A phenylalanine on one of the target's helices was the landmark of this site. With a second phenylalanine and a methionine it formed a hydrophobic patch, flanked by aspartates on the neighbouring strands and loops. The target was a bacterial polymerase beta nucleotidyltransferase domain-containing protein, and the binder was a nanobody.

Target sequence: MQFSTYVLDESLKKKRVEKEKLRKHALKKLDTILSEMSQIIFFKDAYIFGSITKPHQFTEESDVDIAFLGLDDKDFFKAMSFISGQLERDVDIIQIENHRLSEKVVKEGIKWTRKY

Starting nanobody: QVQLVETGGGLVQAGGSLRLSCAASGSTFSILFVGWFRQAPGKEREFVATINRKRGYTYYADSVKGRFTISRDNGKNMVYLQMHSLKPEDTAIYYCAAIVRRPGGGGGVYLYWGQGTQVTVSS

The two are predicted to dock like this:
Amino acid sequence: MQFSTYVLDESLKKKRVEKEKLRKHALKKLDTILSEMSQIIFFKDAYIFGSITKPHQFTEESDVDIAFLGLDDKDFFKAMSFISGQLERDVDIIQIENHRLSEKVVKEGIKWTRKY
Amino acid sequence: QVQLVETGGGLVQAGGSLRLSCAASGSTFSILFVGWFRQAPGKEREFVATINRKRGYTYYADSVKGRFTISRDNGKNMVYLQMHSLKPEDTAIYYCAAIVRRPGGGGGVYLYWGQGTQVTVSS
């Protein structure tokens, strides 16, 4: 069954490449969304975390996870609405000040930098 | 379409407890987030708490943290706000709100509101 093993190996390589294309496309879309959001809702920093930050782990079914520093409580639901409205995926949003995972998110997440 | 109905409001003494319920009907599988807001006379509507429908992640305004708990029962299409240690400052009309994914895959969301339920906390 060496023939079957070769076909399986090539299929796995193709899936890895497709996952990376999907991940990179989603990250680019998030950059645009966060840039637009920053014009109407104040926040100090944003961190993208979860599977989207890990090579080969992001799929069509994956959620997008974003953490905000300095996003006011009064703007939290507006931020959820804005991001969810532009993203065709489920999104999870947290505030860094109020979440037990904050230290890990800051260390391991992709920091989105405000552009002037 | 989603309809939201709040129940469980009433008059309670300071230090007391109430549990608000938000019943959702319609396209409930498209709900992404449910939130509670409140509006006191002469004030703007303010955020209280929210819950992610899928993962159950919760977030609270600082003014209610430690006293209020939001929870969900997706099987019954219910979201609850359990309120403890109530203060006169908690007196308001409480509104349930939902962010709902627009069908058709083109992106976008709708925001739906309930009609509100009155909570009155006496001294």

All structures and outcomes here were computed, and none was tested at the bench. Numbering runs sequentially along each chain, not by an antibody scheme.

At the start, binder F37, T50, A97, I99 and L111 surrounded that phenylalanine, target F77, while CDR2 residues N52, K54 and R55 faced target D63, D90 and D92. Each round altered the parent sequence, the best design up to that point.

Round 1 tried F33L+T50W. Binder F33 had rested on target M80, and T50 on target F76, F77 and M80. Computed binding went down. No reliable pose emerged, though tryptophan may have been too large for the space threonine occupied.

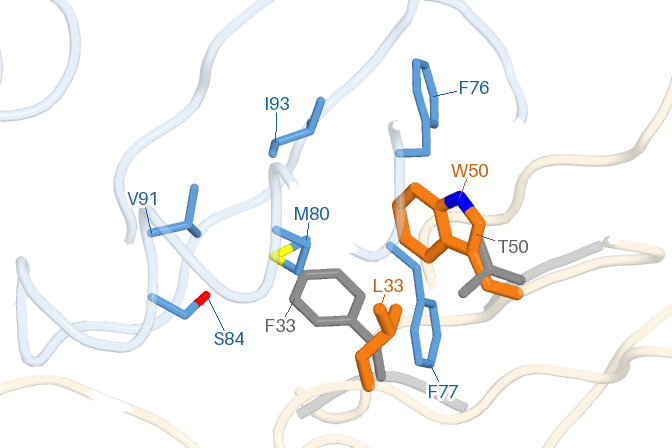
F33L and T50W near target F76, F77 and M80, with old side chains gray, new ones orange and target residues blue. These views use one predicted model apiece and draw its polar contacts as dashes; the text goes by what most predictions agree on, which may be fewer bonds.

Round 2 brought K54S+Y59W. Binder K54 had formed salt bridges with target D63 and D90, and Y59 had leaned on target F76. The variant was predicted to bind more weakly. Its placement was uncertain; lost charge or added bulk could have been responsible.

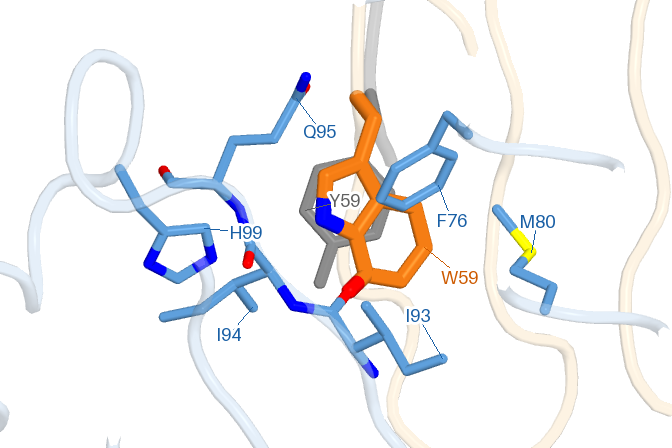
Y59W beside target F76, I93 and Q95.

In round 3, T50F+Y59M replaced the threonine on the hydrophobic patch and the tyrosine against target F76. The pair came out behind in the prediction, without a dependable pose. A ring at position 50 may again have caused crowding.

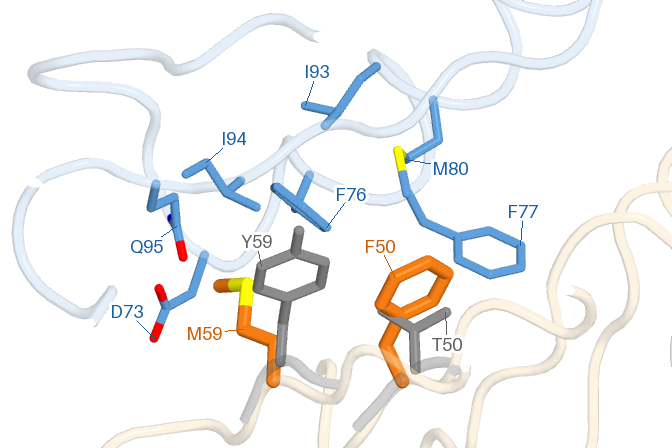
T50F and Y59M near target F76, F77 and M80.

Round 4 made Y59H+G107F. Binder Y59 had met target F76, while G107 in CDR3 had grazed target G85 and E88. Predicted binding was about the same, and the parent sequence stayed. H59 kept target F76 and hydrogen-bonded to target Q95, and F107 lay against target Q86 and E88. Binder K65 lost its hydrogen bond to target N98, perhaps offsetting these gains.

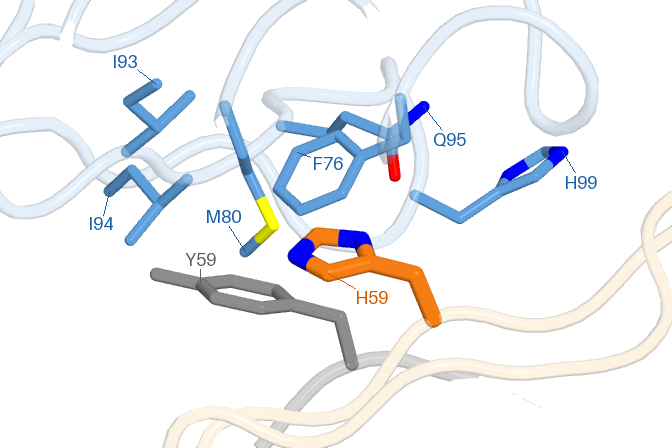
Y59H with target F76 and Q95.

Round 5 tested A97L+G108Y in CDR3. A97 had touched target F77, and G108 had shared a backbone hydrogen bond with target G85. Computed binding went down sharply. The complex could not be modelled with confidence, possibly because one or both positions lacked room for a large side chain.

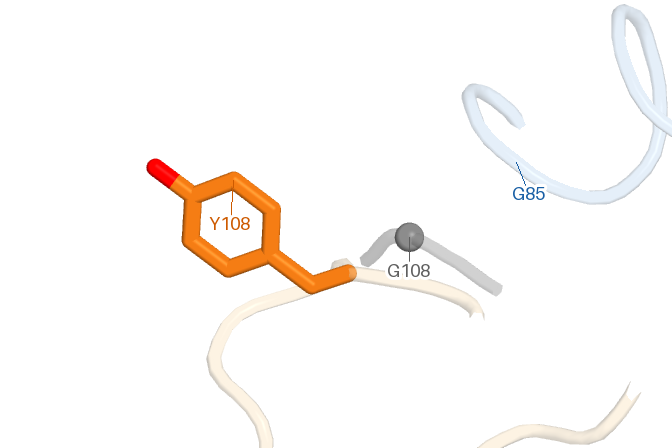
G108Y near target G85, with the variant laid onto the earlier design's pose.

Round 6 introduced V34L+Y59E. Binder V34 had only brushed target F77, and Y59 had covered target F76. Predicted binding was weaker, and the pose was unresolved. Glutamate may have been a poor neighbour for the phenylalanine, though V34L could share the blame.

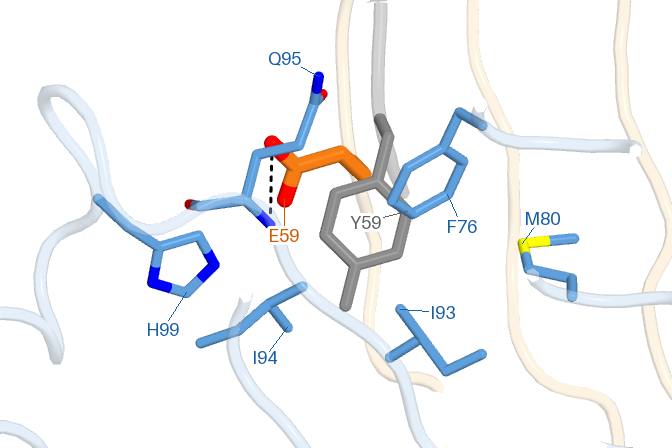
Y59E near target F76, I93 and Q95.

In round 7, G106P+L111D altered a glycine that skimmed target E88 and a leucine set against target F77. The pair was predicted to be harmful. Neither new residue held a lasting contact, and binder T50 also left target F77, so poorer coverage of that ring was a plausible cause.

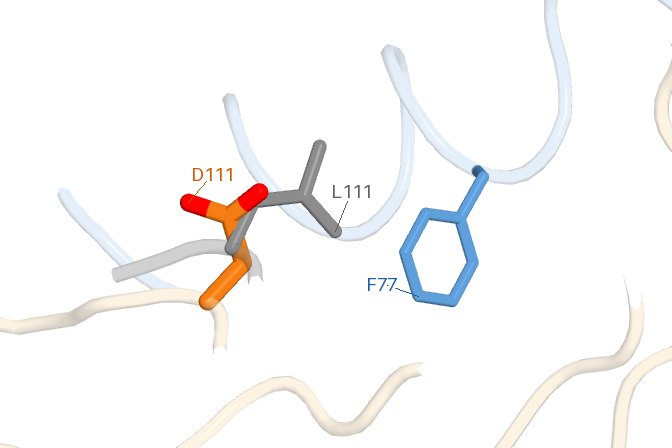
L111D beside target F77.

Round 8 made N52K+K54R in CDR2. N52 had hydrogen-bonded to target D92, and K54 had paired with target D63 and D90. Computed binding was essentially unchanged, and the replacements were not kept. K52 gained a salt bridge to target D92 and a hydrogen bond to the backbone of target V91, while R54 preserved the existing bridges. Binder V109 lost target S81, so gains and losses may have cancelled.

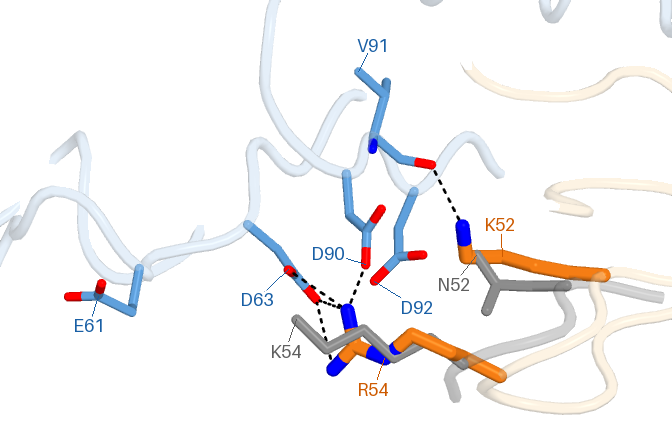
N52K and K54R with target D63, D90, V91 and D92.

Round 9 combined F33D+K54R, changing the ring on target M80 and the lysine at target D63 and D90. The variant came out far behind in the prediction and had no trustworthy pose. K54R had been tolerated in round 8, so a negative charge against the hydrophobic patch was the likelier cause.

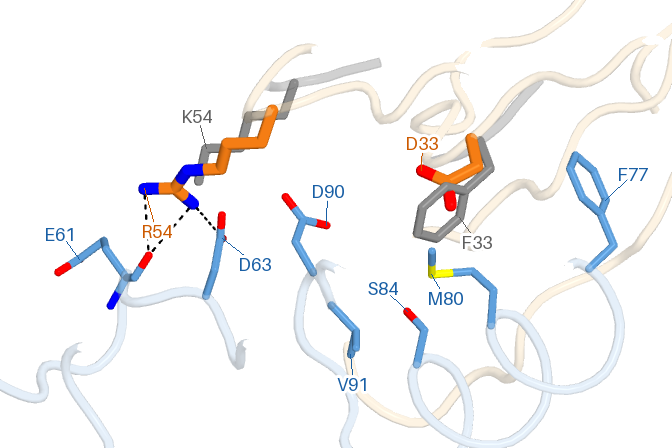
F33D and K54R near target F77, M80, D63 and D90.

Round 10 tried F33M+P103R. Binder F33 had sat on target M80, while P103 had no regular partner. Computed binding went up, and this became the parent sequence. M33 reached both M80 and F77 on the target, and R103 stayed free. Binder F47 gained target K74 and binder K65 bridged to target D73, although T50 left both target phenylalanines and K54 left target D90. Flexible methionine may have fitted the patch better, but its effect was not isolated.

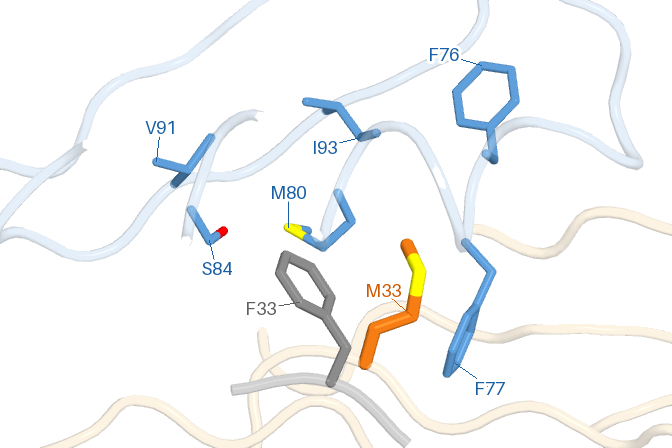
F33M with target F76, F77 and M80.

Round 11 applied I99V+V109A. Binder I99 had spanned target F77, M80 and S81, and V109 had lain on target S84 and G85. Predicted binding was much weaker. No convincing pose was found; the shorter side chains probably left gaps along the helix.

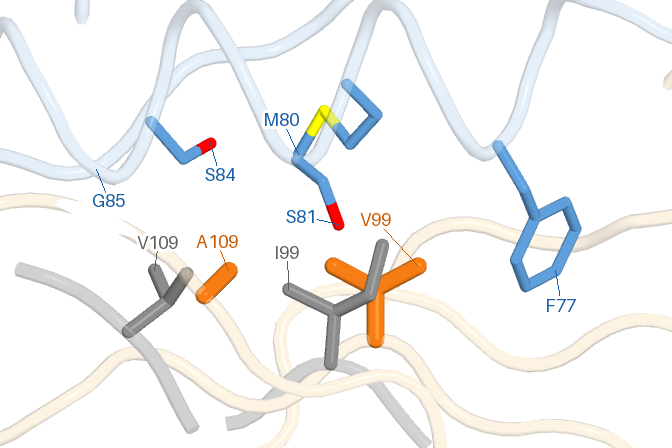
I99V and V109A along target F77, M80, S81, S84 and G85.

Round 12 made G106A+G108I. Binder G106 had lightly touched target E88, and G108 target S84, G85 and L87. The pair was predicted to be very harmful. A106 still skimmed target E88 and I108 target G85, so the contacts did not explain the drop. The loop may have needed glycine's backbone freedom.

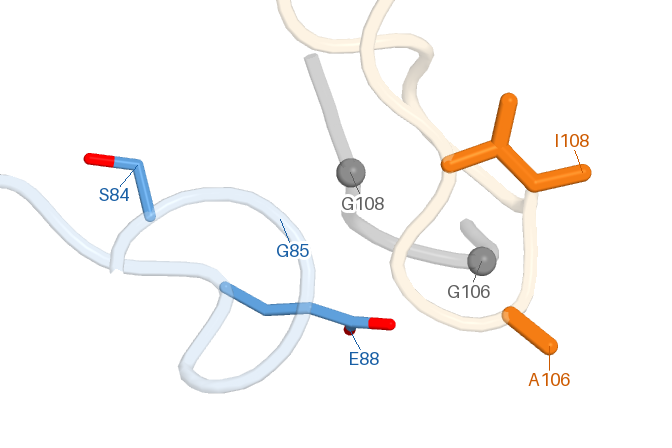
G106A and G108I near target S84, G85 and E88.

Round 13 brought R101Y+G107R. Binder R101 had hydrogen-bonded to the backbone of target S84, L87 and R89 and paired with target D90, while G107 had grazed target E88. The variant was predicted to bind more tightly and became the parent sequence. Both new residues merely brushed target E88, and binder Y59 lost a hydrogen bond to target I93. Binder R53 took over the bridge to target D90, but the contacts did not clearly account for the gain.

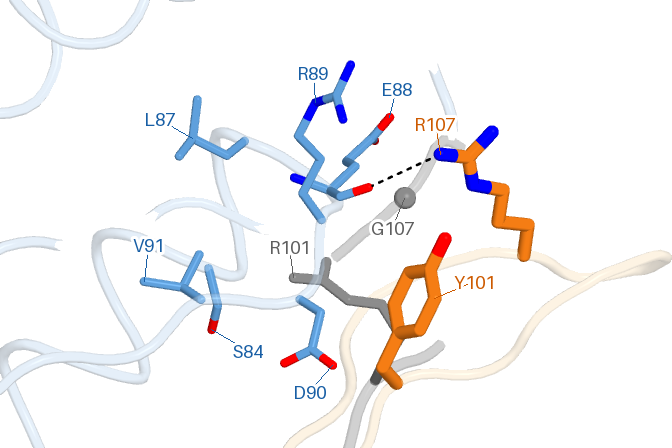
R101Y and G107R near target S84, E88, R89 and D90.

Round 14 tested Y59T+L111E. Binder Y59 had by then contacted target D73, F76 and Q95, and L111 target F77. Predicted binding was stronger, and both replacements were carried forward. T59 kept target D73 and F76. Binder M33 and Y57 now reached target F76 too, and M33 also met target I93, perhaps because threonine freed space. E111 stayed on target F77 and hydrogen-bonded to target S81, plausibly through a reach that the aspartate of round 7 lacked.

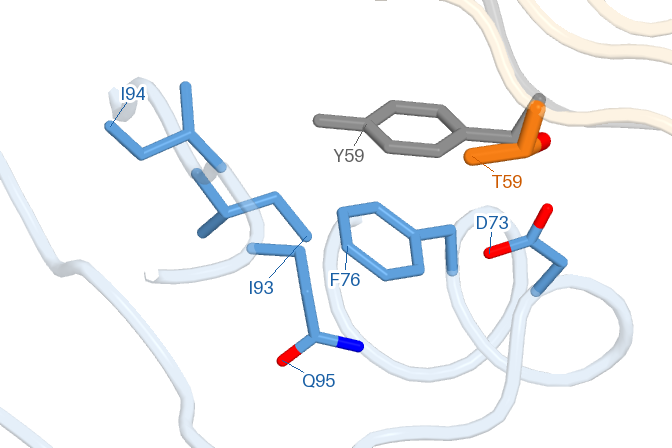
Y59T with target D73, F76 and Q95.

Round 15 repeated N52K+K54R on this parent sequence. N52 had hydrogen-bonded to target D92 and the backbone of target I93; K54 had bridged target D63 and D65 and rested on D92. Computed binding went down steeply. K52 engaged target M80, V91 and D92 but not I93, and R54 traded target D65 for D90. Binder M33, R55 and Y57 lost target I93, F49 and Q95, respectively. Longer side chains, tolerated earlier, apparently disturbed the way CDR2 now sat.

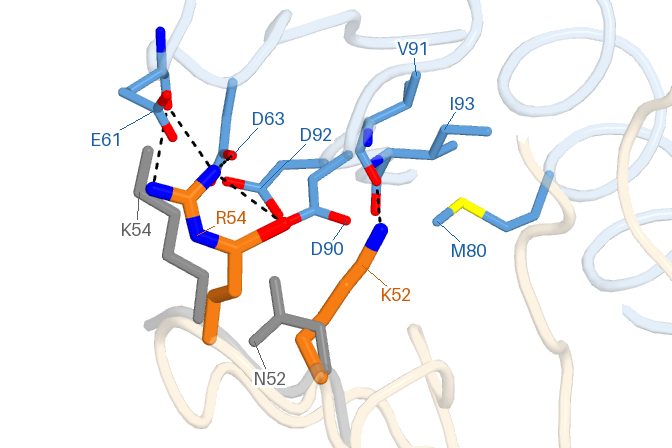
N52K and K54R near target D63, D90, D92 and I93, with the old binder laid onto the new pose.

In round 16, N52K+Y110T changed the asparagine at target D92 and I93 and a tyrosine with no stable contact. The pair was predicted to be harmless but no better, and was not kept. K52 bridged to target D92, held the I93 backbone and touched F76, while T110 stayed free. Binder M33, K54 and R55 lost target I93, D65 and F49, respectively, which may have balanced the gains.

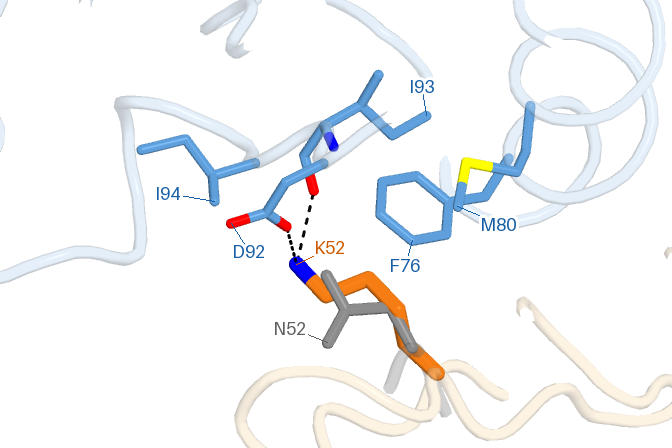
N52K with target F76, D92 and I93.

Round 17 made R53W+K54R. Binder R53 had paired with target D90, and K54 with target D63 and D65. The variant came out behind in the prediction. R54 bridged target D63, D65 and D92, but W53 found no steady partner, pointing to the lost D90 bridge as a likely cost.

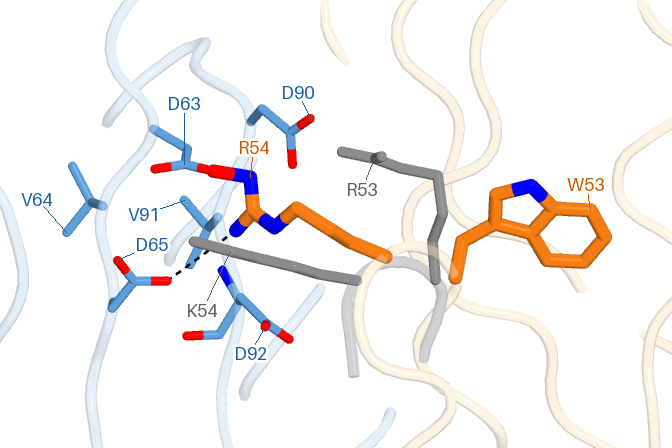
R53W and K54R near target D63, D65, D90 and D92.

Round 18 tried Y57I+T59N. Binder Y57 had stretched across target F76, I94 and Q95, and T59 had touched target D73 and F76. Predicted binding was weaker. N59 kept its partners and added a hydrogen bond to target Q95, but I57 retained only target I94, and binder M33 lost target I93. Isoleucine probably could not cover the surface that the ring had.

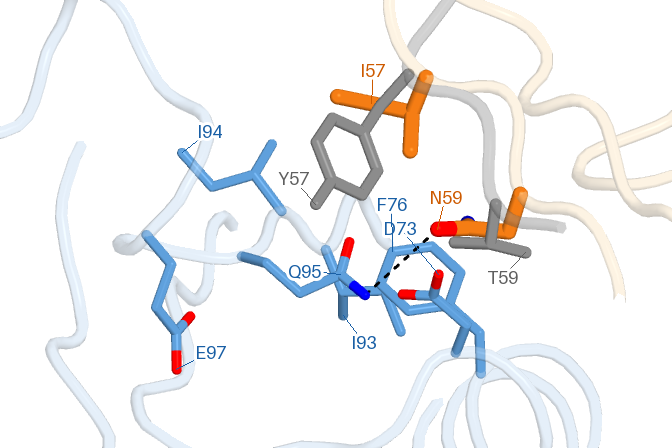
Y57I and T59N with target D73, F76, I94 and Q95.

The best design was that of round 14, carrying F33M+Y59T+R101Y+P103R+G107R+L111E. It was predicted to bind far more tightly than the starting nanobody, with a confidently modelled interface.

Final sequence: QVQLVETGGGLVQAGGSLRLSCAASGSTFSILMVGWFRQAPGKEREFVATINRKRGYTTYADSVKGRFTISRDNGKNMVYLQMHSLKPEDTAIYYCAAIVYRRGGGRGVYEYWGQGTQVTVSS

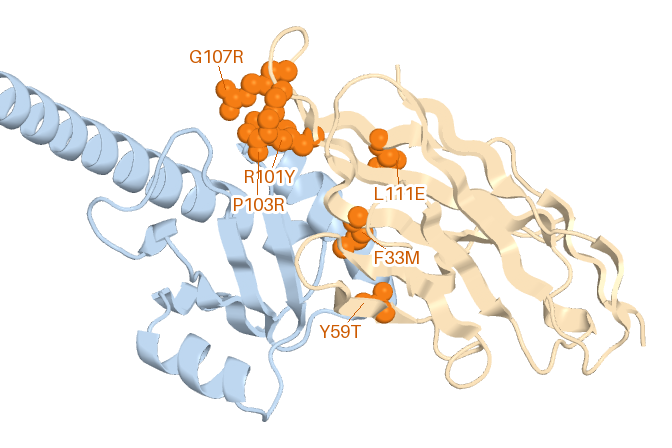
The whole final complex, with the target pale blue, the binder pale orange and side chains that differ from the start as orange spheres.

The predictions favored close hydrophobic cover over target F76, F77 and M80: methionine at binder position 33, an aromatic ring at 57 and isoleucine at 99, supported by F37 and by V109 further along the helix. They favored small residues at binder 50 and 97, threonine at 59, and a side chain at 111 long enough to reach target F77. Against target D63, D65, D90 and D92, they favored binder N52 for hydrogen bonds and R53, K54 and R55 for positive charge.

Designs fell behind in the predictions when they put bulk at binder 50, 97 or 108, placed an acid at 33 or 59, shortened 99 and 109, or removed the charge at 53 or 54. Lengthening 52 and 54 together was neutral at best. Because replacements came in pairs, each single-position preference remained an inference.